# Editing an antibody Fv against an Enterobacterales excisionase

Target, the excisionase: MDDILLTSDLTSRYKISRKTLWSWQSTETMPRGFAKPFPAPDFPGNPNRWKSESVKEWEGVKQPIN

Starting Fv, heavy and light variable domains: VH: EVKLEESGGGLVQPGGSMKLSCATSGFTSDAVLMDWVRQSPEKGLEWVAEIQDKIRGYATYYAESVKGRFTISRDDSKRRVYLQMNTLRAEDTGIYYCTGGTPDDGEYEYWGQGTLVTVSA VL: DVVMTQTPLSLPVSLGNQASISCRSSQSLVDKYGNNMLHWYLQKPGQSPKLLIYKASNRASGVPDRFSGSGSGTDFTLKISRVEAEDLGVYFCSQDLGDYLTFGSGTKLEIK

The predicted pose of the binder on its target:
Amino acid sequence: MDDILLTSDLTSRYKISRKTLWSWQSTETMPRGFAKPFPAPDFPGNPNRWKSESVKEWEGVKQPIN
Amino acid sequence: EVKLEESGGGLVQPGGSMKLSCATSGFTSDAVLMDWVRQSPEKGLEWVAEIQDKIRGYATYYAESVKGRFTISRDDSKRRVYLQMNTLRAEDTGIYYCTGGTPDDGEYEYWGQGTLVTVSA
Amino acid sequence: DVVMTQTPLSLPVSLGNQASISCRSSQSLVDKYGNNMLHWYLQKPGQSPKLLIYKASNRASGVPDRFSGSGSGTDFTLKISRVEAEDLGVYFCSQDLGDYLTFGSGTKLEIK
Repeated sequence: MDDILLTSDLTSRYKISRKTLWSWQSTETMPRGFAKPFPAPDFPGNPNRWKSESVKEWEGVKQPIN
Repeated sequence: EVKLEESGGGLVQPGGSMKLSCATSGFTSDAVLMDWVRQSPEKGLEWVAEIQDKIRGYATYYAESVKGRFTISRDDSKRRVYLQMNTLRAEDTGIYYCTGGTPDDGEYEYWGQGTLVTVSA
Repeated sequence: DVVMTQTPLSLPVSLGNQASISCRSSQSLVDKYGNNMLHWYLQKPGQSPKLLIYKASNRASGVPDRFSGSGSGTDFTLKISRVEAEDLGVYFCSQDLGDYLTFGSGTKLEIK
């Protein structure tokens, strides 16, 4: 239960719009300096669901925040 | 040139169903978000639903007022976005616009002309 | 939900004069990058809305420089320096920080 993140959890976590999160999810649209795109949902669907560990693994890769 | 064209609106009784269609053209790729926004005199502009592209898993999002009653879908081969509306209520009356694009420079740069949905006994 | 409050609801103005429209949000619209996720649209009579200003102050393509947006956080302003007849219509602010888009109630710009 606490291991699953929804889109709303991610937009709240990062203080971004849903459309910004959309841009993070592809090499072609992600910000310059991201080492890799935001991970695909661990459980695609309506809603999409991510394991917290997948998100934390991505966060552990050095990203330009500013 | 990007063009969006809605169709499928009309008169329907409360509790009825209706399917709206949005023909899209001019986008350089299928990597676009598409939304429905409706407008009524009482509520003004109101976001209804969004569907994202294939790379983002065709993720869908709905306003609370329409969850469980409306379904957004898309068919990239036909370049169409759809809104299936079930269990319609009087408060669903309004002009329905499809809108979308990529959020590179701004939100919802492209809008269709709108299609009128009237829910009345 | 984020509530967007526009003032005034109706704005009569003489051609050539300045118009100023206010939009206030119930929460800060600043994202983690410092962007103000506030947008302005114009809906001319009989037409669909069209984007004027995105992220508080950036003019959309083809929008004349007599339109300008300003403000940050929760308080935002759209100014039209010299109103022309083609500027008539209803102006909406919107926000999309977080889960979904919400709109202000609109400001009708009309010639007095």

The Fv began on a largely helical site, with its heavy chain around target Arg18, Lys19 and Trp22 and its light chain extending from Ser8 to Trp24. All structures and binding changes here were computed from predicted interfaces, not measured.

Numbering is sequential along each chain. Binder residues are labelled heavy or light, and all others belong to the target. Each trial was made on, and compared with, the template, meaning the best design so far.

## Trial 1: heavy P103N, light D99W

Heavy Pro103 in CDR-H3 rested on Trp22. Light Asp99 in CDR-L3 touched Ser8, hydrogen-bonded to Thr11 and made a backbone hydrogen bond to Arg18.

With both changes, the Fv was predicted to bind far more strongly, and it became the template. Light Trp99 kept the backbone bond and lay against Thr7, Ser8 and Arg18, while heavy Asn103 only grazed the target. The broad indole probably buried more surface, though the changes were not separated.

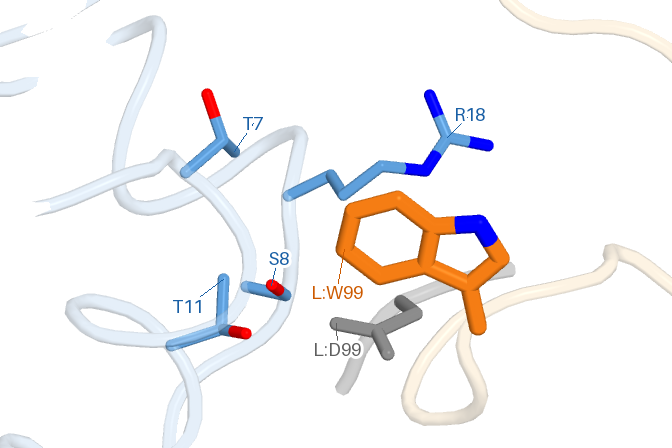
Light D99W near Thr7, Ser8, Thr11 and Arg18, with the old side chain gray, the new one orange and target residues blue. Only one of the repeated predictions is pictured each time, with dashes for its possible hydrogen bonds; the text follows the consensus of the predictions, so the two can differ.

## Trial 2: heavy G57N, heavy D104L, light G98A

Heavy Gly57 in CDR-H2 skimmed Pro44, Gly45 and Asn48, heavy Asp104 lay against Ser23, and light Gly98 had no lasting contact.

These changes made for a worse predicted binder. Heavy Leu104 lost Ser23, neither glycine replacement gained a firm contact, and heavy Arg56 lost its backbone bond to Asn48. Replacing flexible glycines may have shifted the loops.

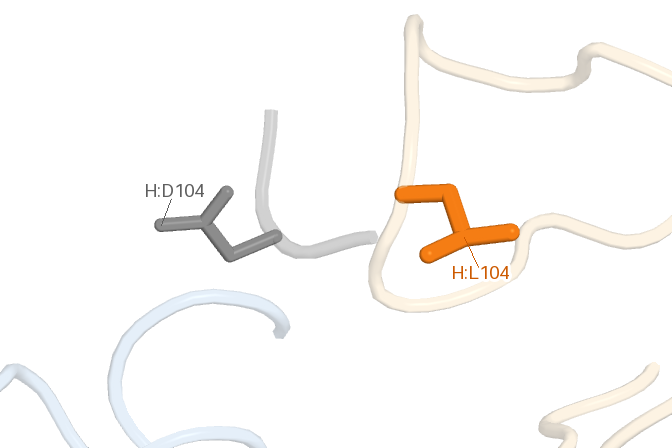
Heavy D104L, with the old binder laid onto the new pose and no target residue close enough to draw.

## Trial 3: heavy A31Q, D53Y and G101S

Heavy Asp53 hydrogen-bonded to Trp22. Heavy Ala31 and heavy Gly101 brushed the same residue, the alanine also approaching Glu28 and Thr29.

So edited, the Fv was expected to bind far less readily. No reliable complex emerged, so there were no new contacts to read. Losing the aspartate's bond beside Trp22 was one possible cause.

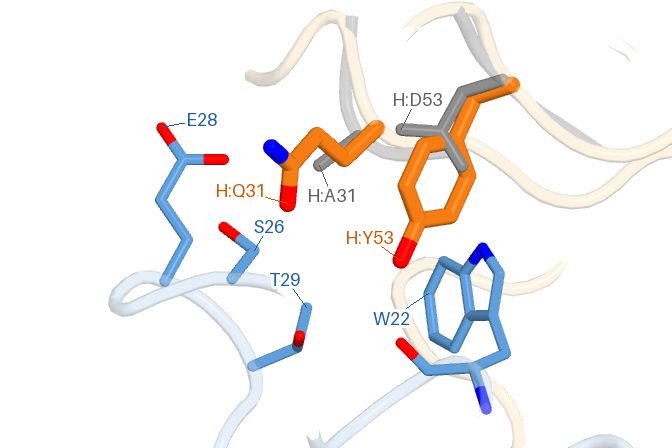
Heavy A31Q and D53Y laid onto the earlier design's pose, near Trp22, Ser26, Glu28 and Thr29.

## Trial 4: heavy S29G, heavy G106F, light L101H

Heavy Ser29 hydrogen-bonded to Glu28. Heavy Gly106 sat at the edge of Lys19, and light Leu101 at the edge of Arg18.

With these changes, predicted binding was weaker. The Glu28 bond disappeared and light His101 stayed peripheral, although heavy Phe106 and heavy Asn103 gained backbone bonds to Lys19. This mixed exchange did not clearly explain the decline.

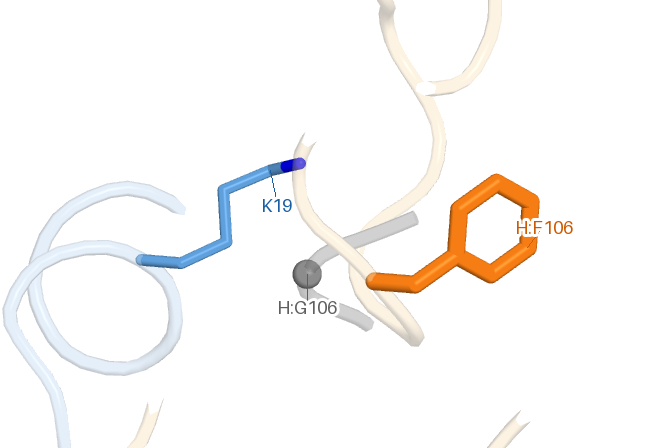
Heavy G106F beside Lys19.

## Trial 5: light V30L and K32S

In CDR-L1, light Val30 had no lasting contact. Light Lys32 leaned on Tyr14 and Lys15 and shared a backbone-to-backbone hydrogen bond with Lys15.

The pair made for a better binder in the model and was carried forward. Light Ser32 kept the Lys15 bond and added one to the Tyr14 backbone, while light Leu30 stayed off the target. A short hydroxyl side chain plausibly suited this exposed backbone and removed a like charge near Lys15.

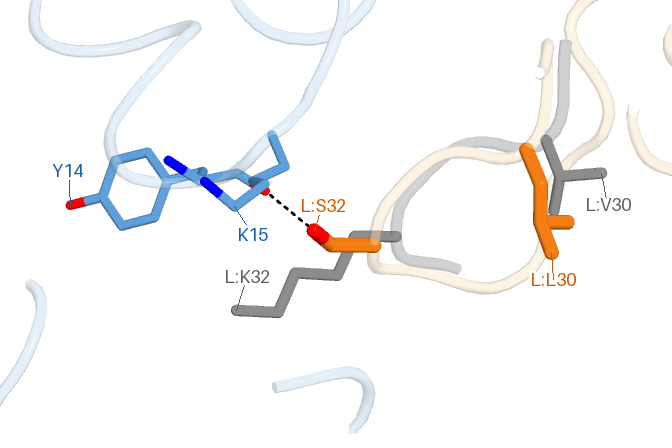
Light K32S and V30L, with Tyr14 and Lys15.

## Trial 6: heavy A31K and G57N

Heavy Ala31 lightly touched Trp22 and Glu28, and heavy Gly57 lay by the Pro44 loop.

This Fv was predicted to bind far less readily. Heavy Lys31 formed a salt bridge with Glu28, but heavy Ser29 lost its bond there, and heavy Asp35 and heavy Tyr108 let go of Lys19. Heavy Asn57 only grazed Pro41 and Pro44. A new charge pair at the rim seemed poor compensation for losses at the centre.

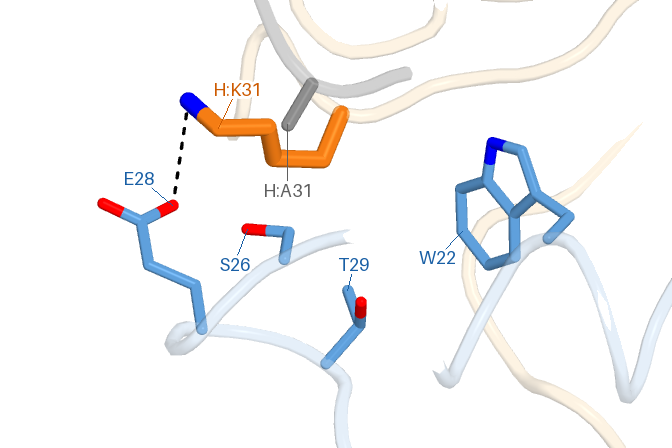
Heavy A31K near Trp22, Ser26, Glu28 and Thr29.

## Trial 7: heavy L33T, G57D and G101N

Heavy Leu33 in CDR-H1 nestled against Lys19 and Trp22. Heavy Gly57 brushed the Pro44 loop, and heavy Gly101 brushed Trp22.

With these replacements, predicted binding was far weaker, and the model found no dependable placement. Polar side chains may have been poor partners for the indole of Trp22 and the hydrocarbon stem of Lys19.

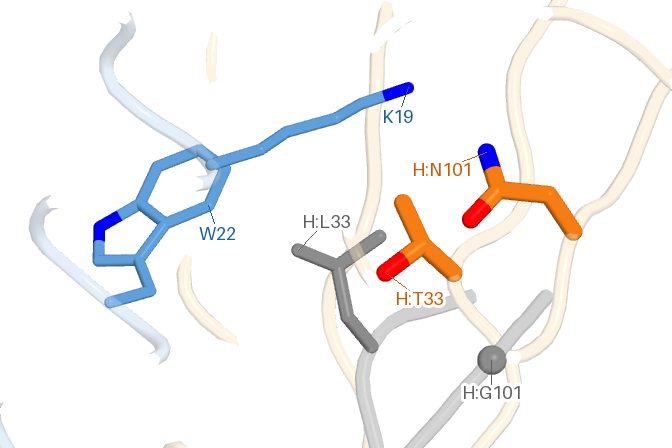
Heavy L33T and G101N, with Lys19 and Trp22.

## Trial 8: heavy Q52F and G57L

In CDR-H2, heavy Gln52 lay against Trp22, while heavy Gly57 was just within reach of Pro44, Gly45 and Asn48.

The changes made for a far worse predicted binder. Heavy Phe52 contacted Arg18 and Trp22, and heavy Leu57 met Pro41 and Pro44. However, the backbone bonds from heavy Arg56 to Asn48 and heavy Thr60 to Asn46 vanished, as did the bond from heavy Tyr108 to Lys19. The added bulk probably displaced the loop.

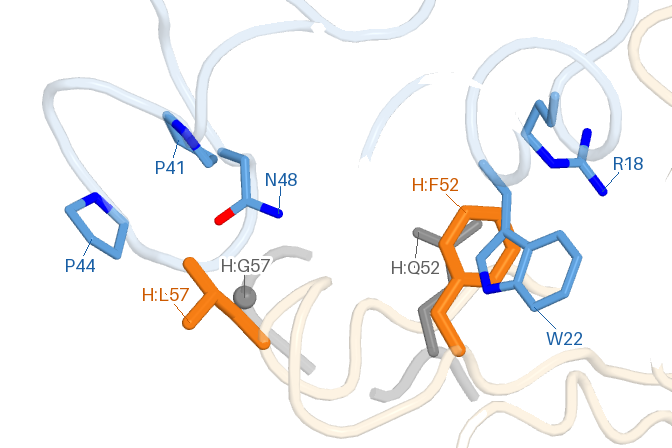
Heavy G57L and Q52F among Arg18, Trp22, Pro41, Pro44 and Asn48.

## Trial 9: heavy L33A and R56K

Heavy Leu33 covered Lys19 and Trp22. Heavy Arg56 lay along Trp22 and Gln25, hydrogen-bonded to Thr29 and the Trp22 backbone, and bonded through its own backbone to Asn48.

The edited Fv was expected to bind far less readily, and its placement was uncertain. Alanine offers less nonpolar surface, and lysine lacks arginine's flat hydrogen-bonding group, so either could have loosened the hold on Trp22.

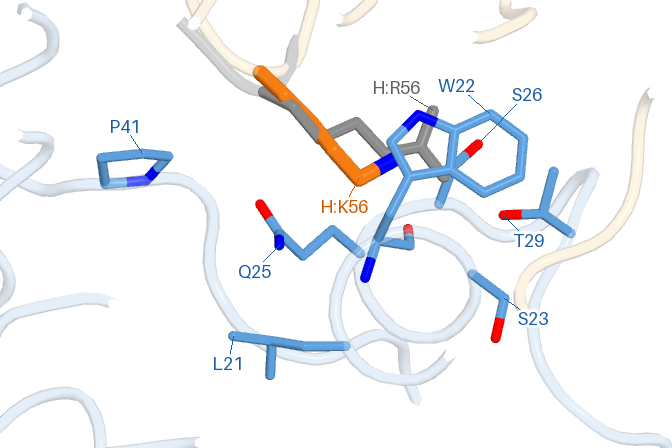
Heavy R56K laid onto the earlier design's pose, near Trp22, Gln25, Thr29 and Pro41.

## Trial 10: light G98A and L101I

In CDR-L3, light Gly98 made no persistent contact, and light Leu101 grazed Arg18 and Lys19.

With this pair, the Fv was predicted to bind less strongly. Both positions kept much the same contacts, but heavy Asp35 lost its salt bridge to Lys19, suggesting an indirect effect through loop shape.

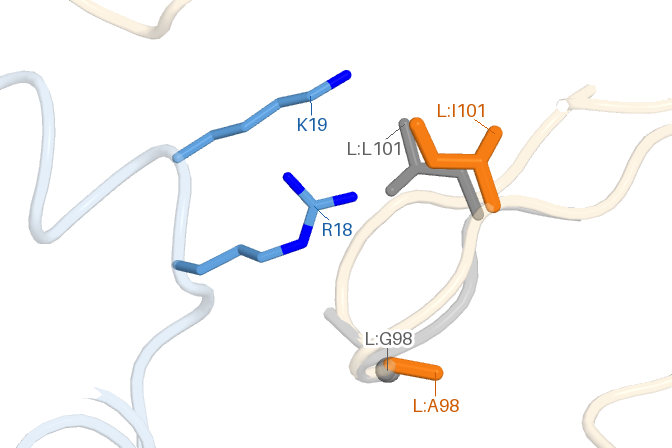
Light L101I and G98A, with Arg18 and Lys19.

## Trial 11: heavy G57H, heavy A59R, light S32L

Heavy Gly57 and heavy Ala59 skirted the loop around Asn46. Light Ser32 bonded to the backbones of Tyr14 and Lys15.

The three changes made for a worse computed binder. Heavy Arg59 reached Gln25 and Pro41, while heavy His57 lost touch. Light Leu32 met Ile16, Trp24 and Ile65 but gave up the Tyr14 bond. The heavy-chain backbone bonds to Asn46 and Asn48 also broke, and these losses probably outweighed the new packing.

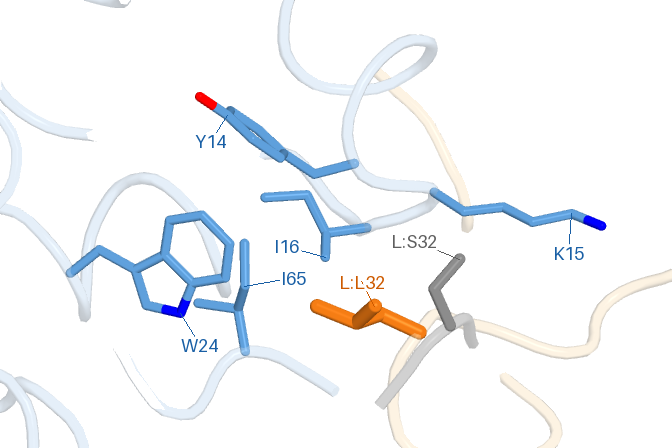
Light S32L among Tyr14, Lys15, Ile16, Trp24 and Ile65.

## Trial 12: heavy R56P, heavy G57N, light W99F

Heavy Arg56 spanned Trp22, Gln25, Thr29 and Asn48, with heavy Gly57 beside the Pro44 loop. Light Trp99 covered Thr7, Ser8 and Arg18.

This variant was expected to bind far less readily and gave no trustworthy complex. Proline removes arginine's reach and constrains the backbone, making it a plausible but unisolated cause.

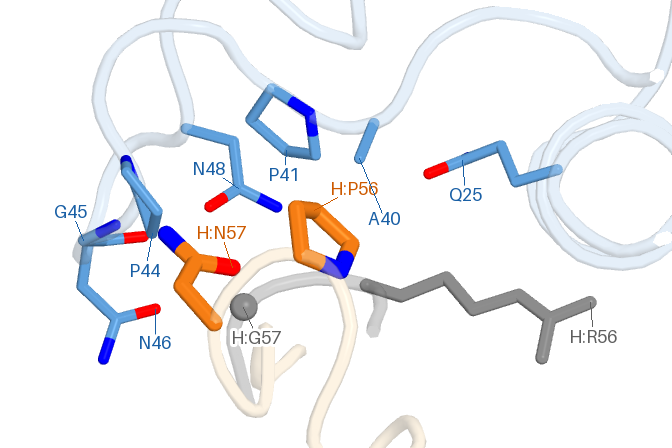
Heavy R56P and G57N laid onto the earlier design's pose, near Gln25, Pro41, Pro44, Asn46 and Asn48.

## Trial 13: heavy A31K, heavy G101F, light Y33L

Heavy Ala31 grazed Trp22 and Glu28, and heavy Gly101 grazed Trp22. Light Tyr33 rested on Ile16, Trp24 and Ile65.

With these changes, predicted binding was stronger, and the variant became the template. Heavy Phe101 settled against Lys19 and Trp22, light Leu33 kept Trp24, and heavy Lys31 stayed peripheral. Heavy Arg56 gained Pro41 but lost its bond to the Trp22 backbone, and heavy Ser29 released Glu28. The new ring may have filled space beside Trp22, although no trial tested it alone.

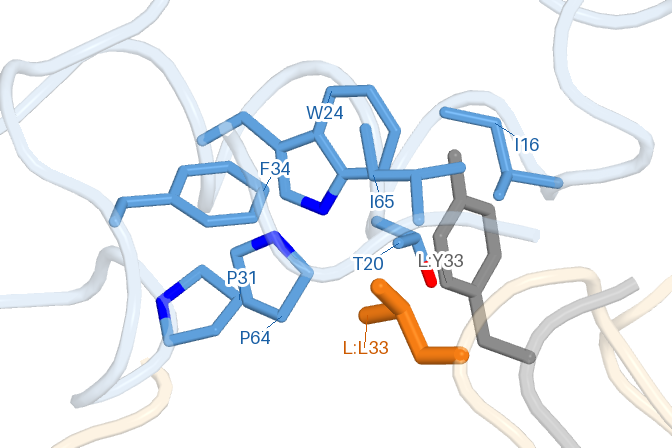
Light Y33L near Ile16, Trp24, Phe34 and Ile65.

## Trial 14: heavy T102W, light W99T

Heavy Thr102 lightly touched Trp22 and Thr29, while light Trp99 lay across Thr7, Ser8 and Arg18.

The pair made for a far worse predicted binder. Heavy Trp102 added no firm contact, light Thr99 kept only the backbone bond to Arg18, and heavy Glu50 lost its salt bridge to Lys19. Threonine was probably too small to cover the indole's patch.

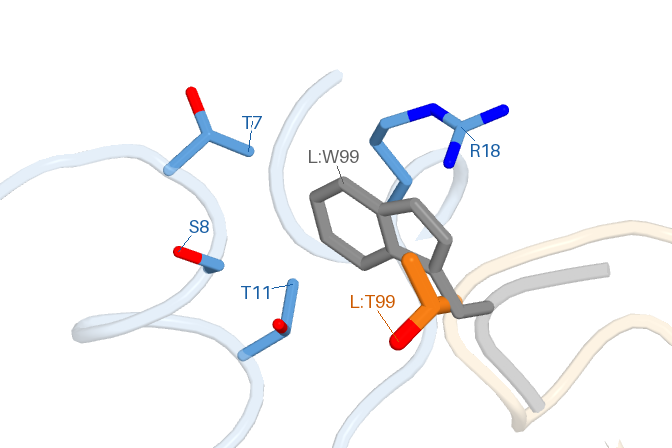
Light W99T near Thr7, Ser8, Thr11 and Arg18.

## Trial 15: heavy K31A, light W99F

Heavy Lys31 brushed Trp22, Ser26 and Glu28, and light Trp99 covered Thr7, Ser8 and Arg18.

So changed, the Fv was expected to bind less readily. Heavy Ala31 remained marginal, and light Phe99 held Ser8 and Arg18 but missed Thr7. The bridge from heavy Glu50 to Lys19 again disappeared. The milder decline than with threonine fitted a preference for a large ring, though the accompanying changes differed.

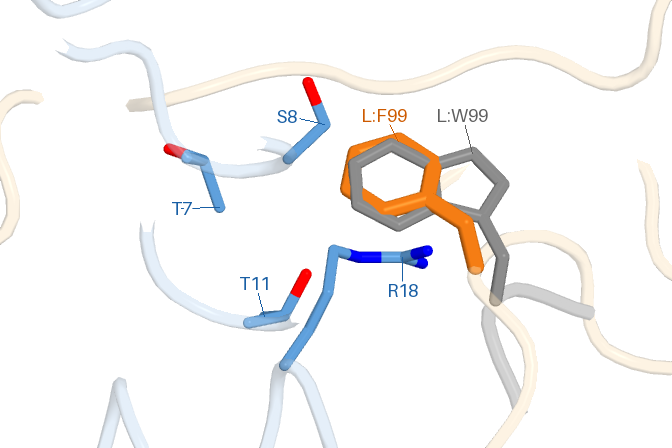
Light W99F near Thr7, Ser8, Thr11 and Arg18.

## Trial 16: heavy E50L and A59Q

Heavy Glu50 formed salt bridges with Arg18 and Lys19. Heavy Ala59 skimmed Gly45, Asn46 and Asn48.

With both replaced, predicted binding was far weaker. Heavy Gln59 hydrogen-bonded to Thr7 and Asn48 and lay against Asn46 and Pro47, but heavy Leu50 merely grazed Lys19. Removing the acid from this basic pair likely cost more than the glutamine supplied.

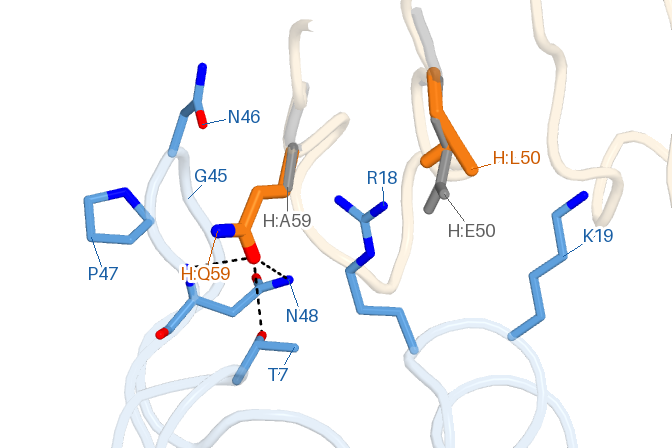
Heavy A59Q and E50L, with Thr7, Arg18, Lys19, Asn46, Pro47 and Asn48.

## The resulting design

The best design came from trial 13: VH: EVKLEESGGGLVQPGGSMKLSCATSGFTSDKVLMDWVRQSPEKGLEWVAEIQDKIRGYATYYAESVKGRFTISRDDSKRRVYLQMNTLRAEDTGIYYCTGFTNDDGEYEYWGQGTLVTVSA VL: DVVMTQTPLSLPVSLGNQASISCRSSQSLLDSLGNNMLHWYLQKPGQSPKLLIYKASNRASGVPDRFSGSGSGTDFTLKISRVEAEDLGVYFCSQDLGWYLTFGSGTKLEIK

It carried heavy A31K, G101F and P103N with light V30L, K32S, Y33L and D99W. Its modelled interface was confident, and it was predicted to bind far better than the start.

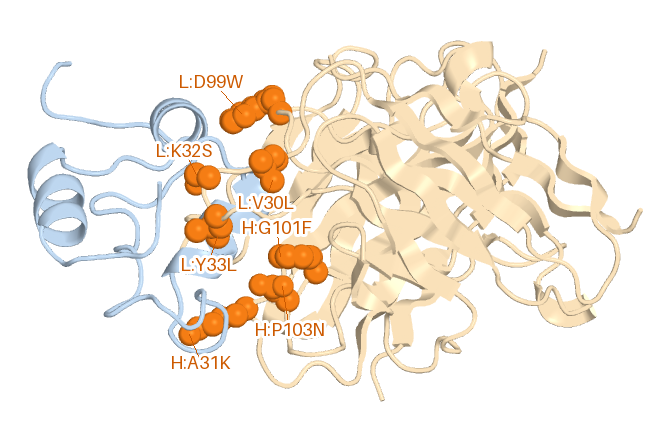
The final complex, with the target pale blue, the binder pale orange and side chains that differ from the start as orange spheres.

## What the predictions favor

Because changes came in groups, these preferences were inferred. The predictions favored acids facing Arg18 and Lys19, supplied by heavy Glu50 and heavy Asp35. Around Lys19 and Trp22 they favored nonpolar cover from heavy Leu33 and heavy Phe101, flanked by a hydrogen bond from heavy Asp53 and the long side chain of heavy Arg56.

On the light chain, they favored a large aromatic at position 99 over Thr7, Ser8 and Arg18, and a small hydrogen-bonding residue at 32 for the Tyr14 backbone. Leucine at light 33 was compatible with the Trp24 patch.

Every variant that replaced heavy Gly57 or light Gly98 fared worse, so the predictions argued for keeping both. They also disfavored shrinking light Trp99, putting small or polar residues at heavy 33, and gaining contacts at the rim while giving up the central salt bridges or the backbone bonds to Asn46 and Asn48.